# Side-chain replacements in a nanobody against a bacterial DUF433 protein

The nanobody covered a mixed surface of a bacterial DUF433 domain-containing protein, where helices rich in acidic residues met loops bearing nonpolar side chains. All structures and binding effects described here were predicted by computation, and none was measured experimentally.

Target sequence: MSQRRIVVHSDPEILGGTPVFVGTRVPVKALLDYLEGGHRLDDFLDDFPTVTREQAVAVLEEGIQSLVGSSARAA

Starting nanobody: EVQLVESGGGLVQAGESLRLSCAASGSIANAIAAGWYRQPPGKQREGVAAILSDGDTDYAESVKGRFAISKANAKNTVYLQMNSLRPEDTAVYYCKVVGRYGSYWGQGTQVTVSS

A model of the two together, with the target as the first chain:
Amino acid sequence: MSQRRIVVHSDPEILGGTPVFVGTRVPVKALLDYLEGGHRLDDFLDDFPTVTREQAVAVLEEGIQSLVGSSARAA
Amino acid sequence: EVQLVESGGGLVQAGESLRLSCAASGSIANAIAAGWYRQPPGKQREGVAAILSDGDTDYAESVKGRFAISKANAKNTVYLQMNSLRPEDTAVYYCKVVGRYGSYWGQGTQVTVSS
Repeated sequence: MSQRRIVVHSDPEILGGTPVFVGTRVPVKALLDYLEGGHRLDDFLDDFPTVTREQAVAVLEEGIQSLVGSSARAA
Repeated sequence: EVQLVESGGGLVQAGESLRLSCAASGSIANAIAAGWYRQPPGKQREGVAAILSDGDTDYAESVKGRFAISKANAKNTVYLQMNSLRPEDTAVYYCKVVGRYGSYWGQGTQVTVSS
């Protein structure tokens, strides 16, 4: 009964299959690079207009959930 | 610190093209991203196009297929090719470079499209 969000897509024509936000050419790693660089989520969303806040939050939630062990069976 | 200077703006007729340049005072090869924003008269500044360090690009829907962002790391320059210009593209266009220690903005260049 898990609700699954399709927020990441791999396409060999985009950066050799690097995972991107669905419907965009923006790599998911770019969000990580922004946050590691001390930039805000809003700064990232402003720079990449094809990425929605919902997609960015969903990626962060899924990543954190995968690590905190409550979904170890699904990983 | 990186300083950015935009050029290439001007007055053009609808349907024409312009190419904007953004010259950086230092290397942009290690920037996380670079991009162009615009501020139409009386409106908030909005993102137009971005290019990532790996060369991939993102565009606002209103300019997709008409505008193309590129960069030349050897020249420390970011470009915006604007084709099929429309009166609603009228704005001050700003260059932005996103580094690991801060973001840098140019002072803007005016683009005016008359019909």

Residues are numbered sequentially along each chain, without an antibody scheme. Initially, binder I32, A33 and V98 lay against target Y34, while binder A50, L52 and D58 met target F48. Binder Y37 and K96 made polar contacts with target D47. Each design was built from, and compared with, the best one so far, called the template.

## I32G and L52Q

The design combining I32G and L52Q scored far below the starting template. Binder I32 had rested on target D33 and Y34, and binder L52 on target P27, A30 and F48. The variant could not be placed reliably on the target. Loss of nonpolar surface was a plausible cause, although the two replacements were not separated.

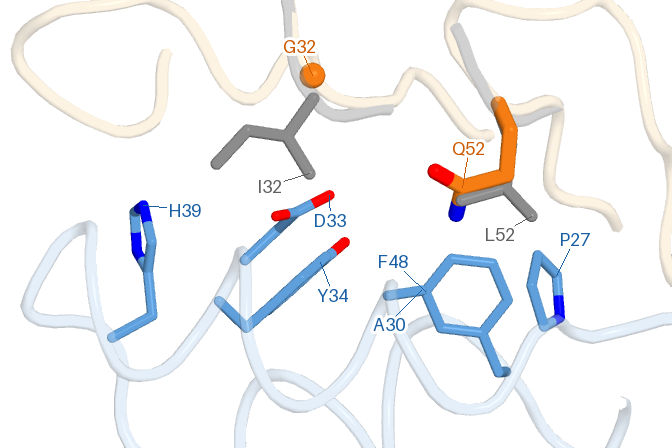
I32G and L52Q laid onto the earlier pose near target A30, Y34 and F48, with old side chains gray, new ones orange and target residues blue. These views use one predicted model apiece and draw its polar contacts as dashes; only those that persist from model to model count as bonds in the text.

## D56V

D56V, in CDR2, was predicted to strengthen binding. The aspartate had touched target L15, whereas valine reached both L15 and P27. A small hydrocarbon side chain probably suited this nonpolar patch better than a carboxylate, which is costly to withdraw from water. The template acquired V56.

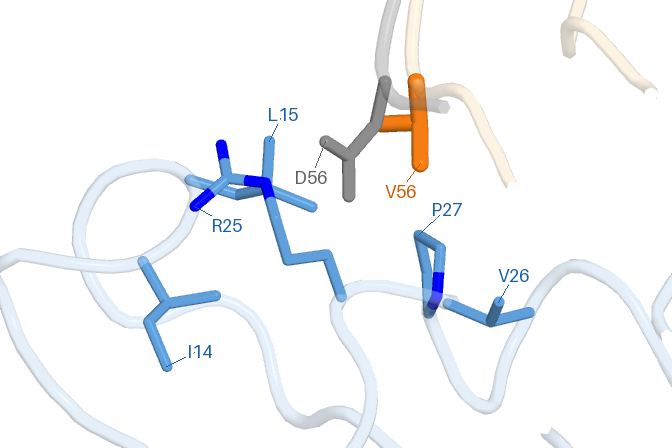
D56V beside target L15, V26 and P27.

## I32F, L52I and V98I

The calculation strongly disfavored I32F, L52I and V98I together. The original residues had covered target P27, A30, D33, Y34, H39 and F48, and no dependable binding geometry emerged without them. Since all three replacements stayed hydrophobic, size or branching probably mattered somewhere in this group.

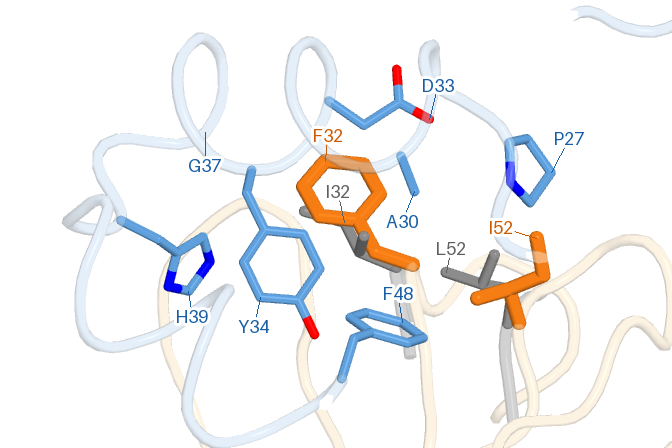
I32F and L52I with target A30, D33, Y34 and F48.

## S53K and S103L

With S53K and S103L, the design scored about level with the template, and neither replacement was kept. Binder position 53 made no lasting contact as serine or lysine. Leucine at 103 settled against target H39, which serine had only grazed. Elsewhere, binder A50 gained contact with target D47, while binder Y37 lost its hydrogen bond to that residue's backbone.

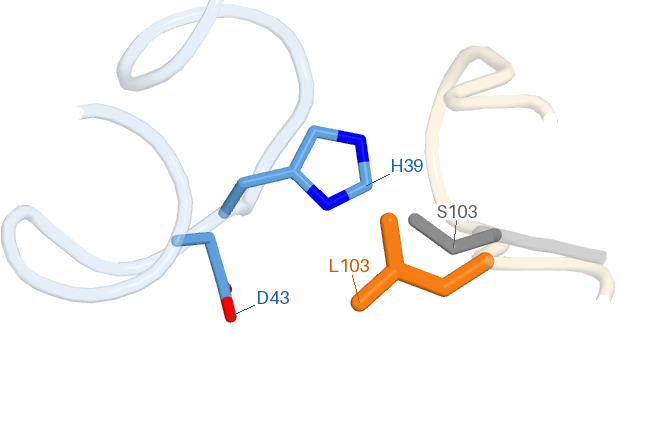
S103L near target H39 and D43.

## Y59F

Y59F left predicted binding essentially unchanged and was not adopted. Either ring only brushed target P49 and T50, suggesting that the tyrosine hydroxyl contributed little. Added contact between binder K96 and target D47 brought no evident benefit.

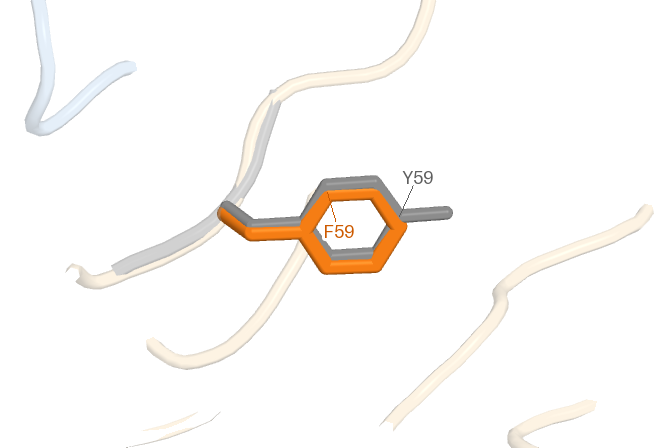
Y59F, with no target residue close enough to be drawn.

## D58T, Y59F and R100L

Combining D58T, Y59F and R100L was predicted to weaken binding greatly. Binder D58 had lain against target V26, F48 and T50 and hydrogen-bonded to the backbone and side chain of T50; threonine retained only the F48 contact. Binder positions 59 and 100 stayed peripheral, and new contacts between binder Y101 and target G37 did not compensate. Because Y59F alone had been neutral, the lost T50 bonds were the likeliest cause, though R100L could have contributed.

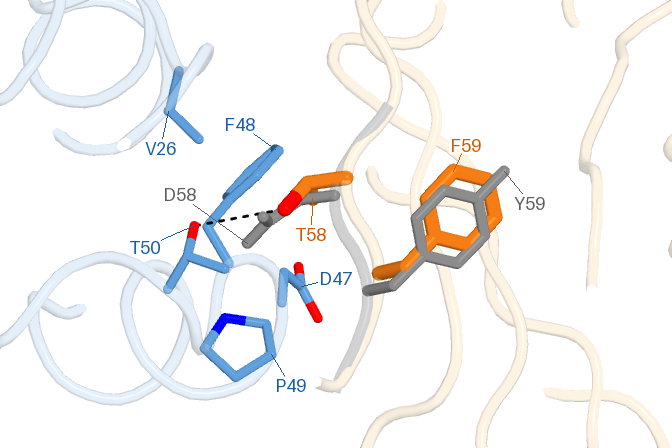
D58T and Y59F with target V26, F48, P49 and T50.

## L52F, K96I and G99R

The design carrying L52F, K96I and G99R scored far below the template. Binder L52 had sat among target P27, A30 and F48, binder K96 had formed a salt bridge with target D47, and the backbone of binder G99 had bonded to target H39. The variant's placement was too uncertain to assign contacts. Losing the charge pair or crowding the interface with larger residues could each have been responsible.

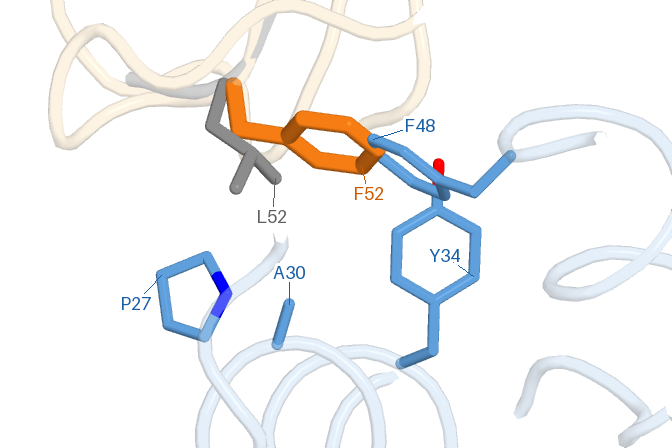
L52F laid onto the earlier pose, near target P27, A30, Y34 and F48.

## D58E

On its own, D58E was predicted to diminish binding. Glutamate preserved the charge, the contact with target F48 and the hydrogen bonds to target T50, but no longer met target V26. Binder Y37 also lost its bond to the backbone of target D47. The site therefore seemed to prefer the shorter reach of aspartate.

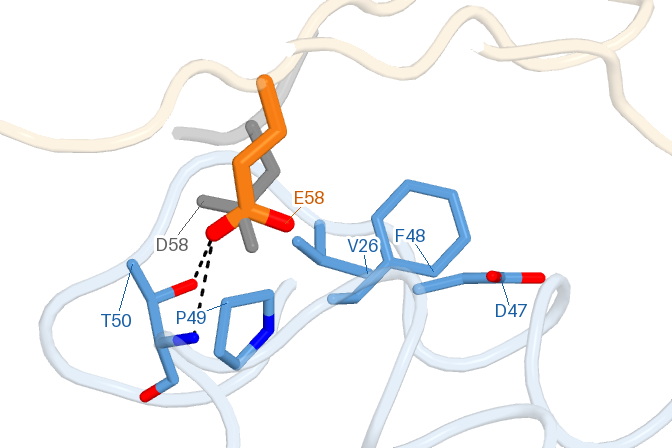
D58E among target V26, D47, F48 and T50.

## A31V and G102S

A31V with G102S scored above the template, and both were carried forward. Their own contacts did not explain this: binder position 31 still had no steady partner, and 102 still only skimmed target H39. However, neighboring binder Y101 now rested on target G37 and hydrogen-bonded to the backbones of E36 and G37. Replacing a flexible glycine may have steadied CDR3, but neither replacement was tested alone.

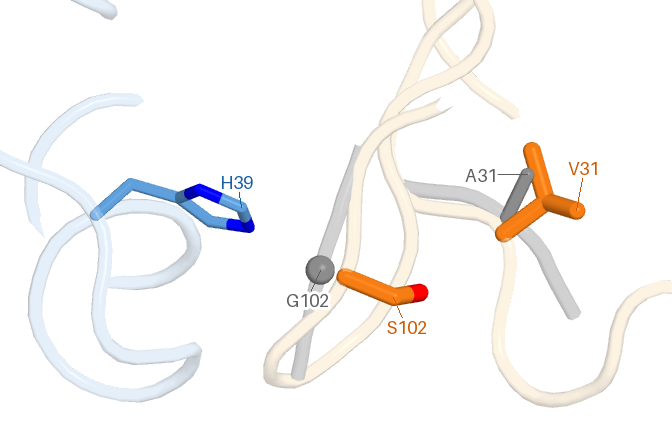
A31V and G102S, shown with target H39.

## V98P and Y101L

V98P and Y101L were heavily disfavored by the calculation. Proline kept valine's contacts with target Y34 and H39, but leucine lost the hold that tyrosine had on target E36, G37 and G38. That loss could have explained the result, as could distortion of CDR3 by proline, which restricts the backbone and lacks an amide hydrogen.

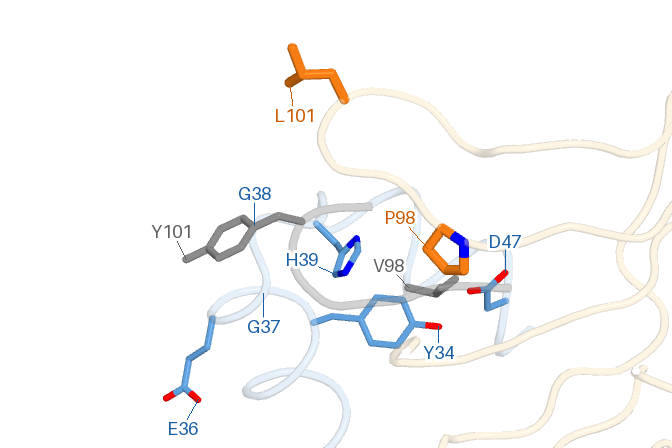
V98P and Y101L near target Y34, E36, G37 and H39.

## A50Y

The single replacement A50Y was predicted to weaken binding sharply. Alanine had touched target F48; tyrosine kept that contact and added both packing and a hydrogen bond with target D47. The added contacts did not account for the decline. Possibly the ring was too large for the space, or intruded where binder Y37 and K96 already engaged that aspartate.

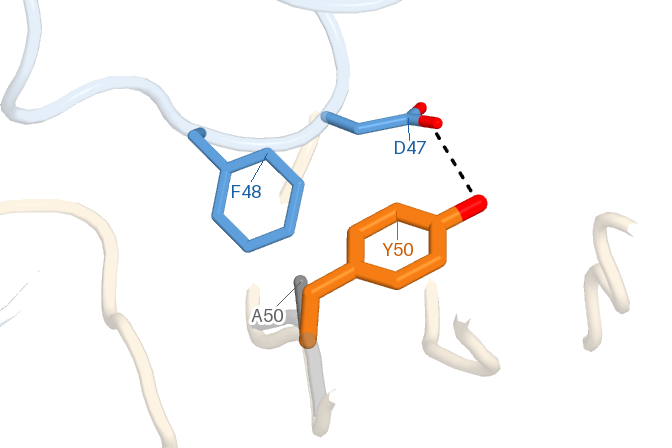
A50Y beside target D47 and F48.

## Y59E, V98E and S102Y

Together, Y59E, V98E and S102Y scored far below the template. Binder positions 59 and 102 remained at the margin. Glutamate at 98 still met target Y34 and H39 and gained a hydrogen bond to H39, but it brought a negative charge close to target D47. Repulsion probably outweighed that bond, although the other replacements may have shared in the loss.

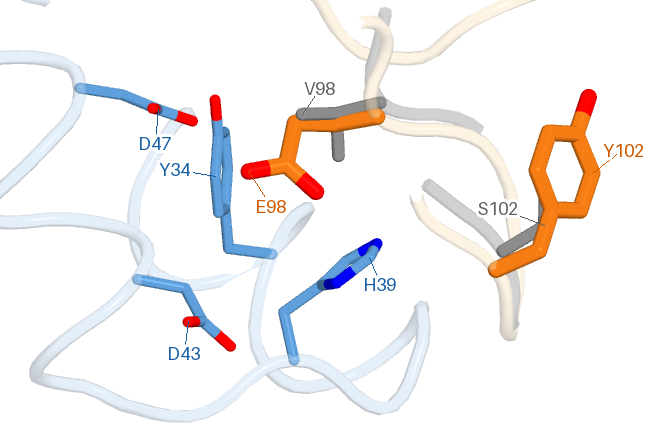
V98E and S102Y with target Y34, H39, D43 and D47.

## V98I and R100K

The calculation disfavored the pairing of V98I and R100K. Isoleucine contacted target Y34 and H39 as valine had, and lysine, like arginine, only grazed target E36 and G37. Binder A50 gained contact with target D47. These contacts offered no clear explanation, though a tight fit around binder position 98 was one possibility.

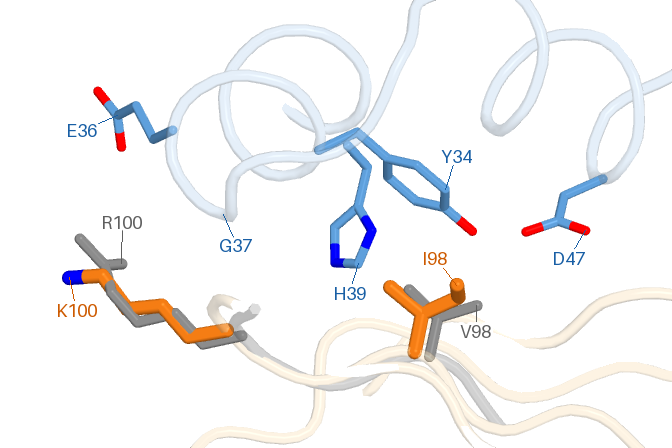
V98I and R100K near target Y34, E36, G37 and H39.

## A33H

A33H, in CDR1, was predicted to diminish binding greatly. Where alanine had touched only target Y34, histidine also reached D47 and F48. Further contacts appeared elsewhere, but binder L52 parted from target A30, and binder Y101 lost its hydrogen bonds to target E36 and G37. The larger side chain seemed to have shifted the interface at the expense of its existing fit.

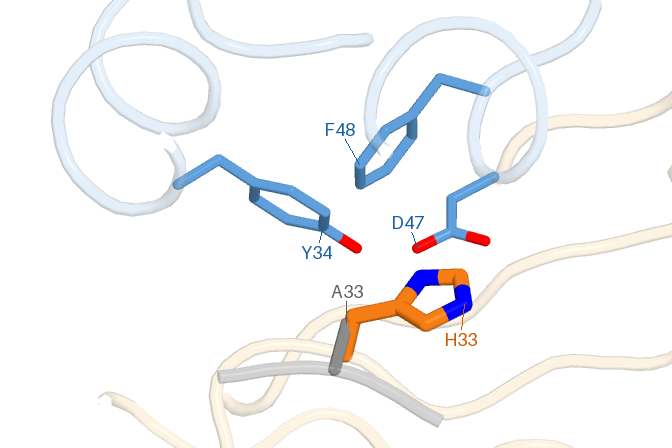
A33H among target Y34, D47 and F48.

## V56W and Y101H

The design with V56W and Y101H scored below the template. Tryptophan met the same target residues as valine, L15 and P27. Histidine kept the contact and backbone bond with target G37 but gave up tyrosine's bond to E36 and contact with G38. Either its shorter reach or the bulk of tryptophan might have been the cost.

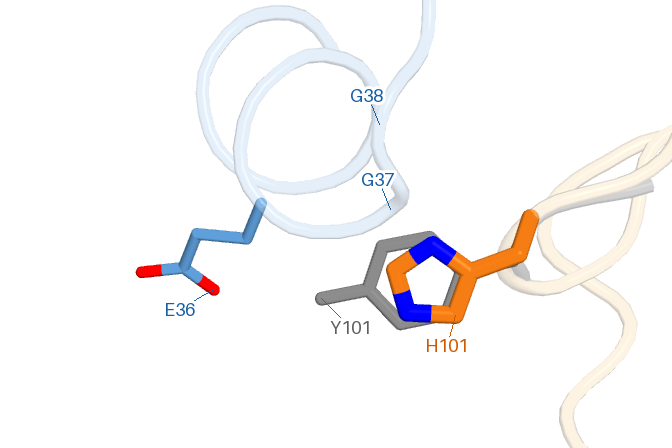
Y101H beside target E36, G37 and G38.

## L52N, R100E and S103N

Introducing L52N, R100E and S103N was predicted to weaken binding. Asparagine at 52 scarcely reached target P27, A30 and F48, a nonpolar patch that leucine had covered. Binder positions 100 and 103 made only glancing contacts, and binder Y101 lost its bond to target E36. Poorer hydrophobic packing was a reasonable explanation, perhaps compounded by adding glutamate near an acidic surface.

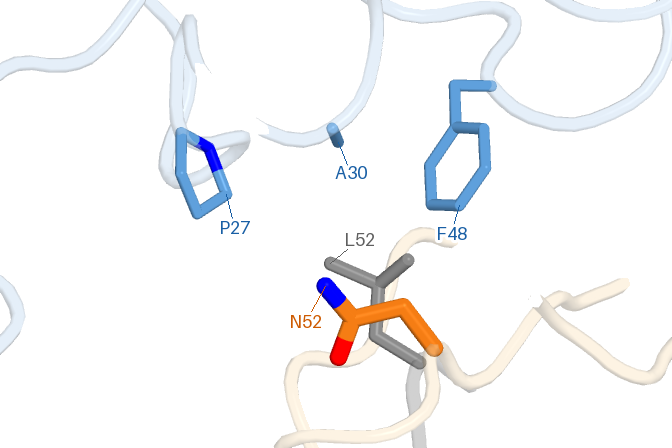
L52N with target P27, A30 and F48.

## D54M, G99A and R100V

D54M, G99A and R100V were jointly predicted to boost binding, and all entered the template. Binder position 54 had no steady contact before or after, A99 preserved the backbone bond to target H39, and V100 only brushed target G37. Binder Y101 lost its bond to target E36, so the contacts did not explain the gain. Alanine may have stiffened CDR3, or removing an aspartate may have eased repulsion from the acidic face, but neither effect was isolated.

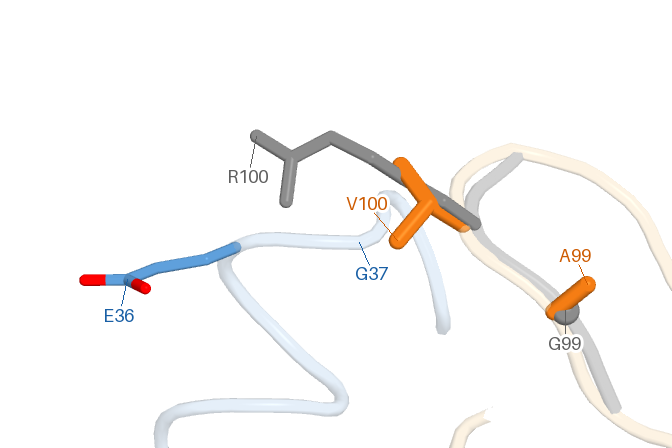
G99A and R100V near target E36 and G37.

## The combined design: A31V, D54M, D56V, G99A, R100V and G102S

The best design overall carried these six replacements. It scored far above the starting nanobody, and its interface was predicted with confidence.

Final nanobody: EVQLVESGGGLVQAGESLRLSCAASGSIANVIAAGWYRQPPGKQREGVAAILSMGVTDYAESVKGRFAISKANAKNTVYLQMNSLRPEDTAVYYCKVVAVYSSYWGQGTQVTVSS

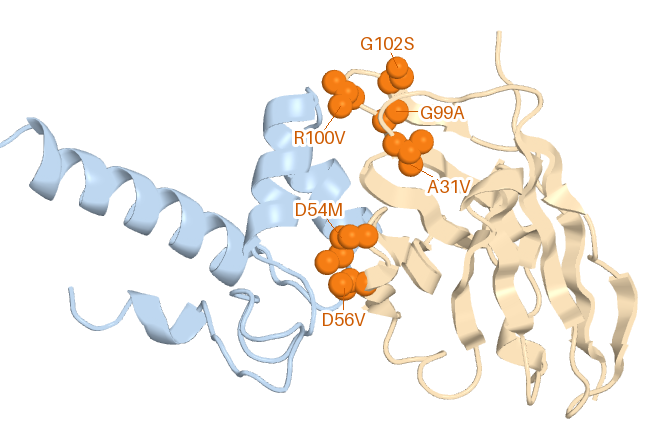
The whole final complex, with the target pale blue, the binder pale orange and side chains that differ from the start as orange spheres.

## What the predictions favored against this target

The predictions favored closely fitted nonpolar side chains around target Y34 and F48: alanine at binder positions 33 and 50, alongside I32, L52 and V98. Evidence for the alanines came from single replacements, whereas the other three were changed only in combination. Valine at binder position 56, facing target L15 and P27, gave the only gain traceable to one replacement.

Around this center, the favored designs kept a short carboxylate, binder D58, bonded to target T50. They also retained binder Y37 and K96 against target D47, although neither was tested alone. In CDR3, the backbones of binder A99 and Y101 bonded to target H39 and G37, respectively, with the tyrosine lying against target G37 and G38. Its bond to target E36 was dispensable in the best design.

The calculations argued against enlarging binder positions 33 and 50 or replacing D58 with glutamate. Less directly, they argued against threonine at 58, polar residues at 52, negative charge at 98 and replacing Y101. Extra contacts alone were a poor guide to predicted binding, which improved when the center was left intact and the surrounding loop positions were adjusted.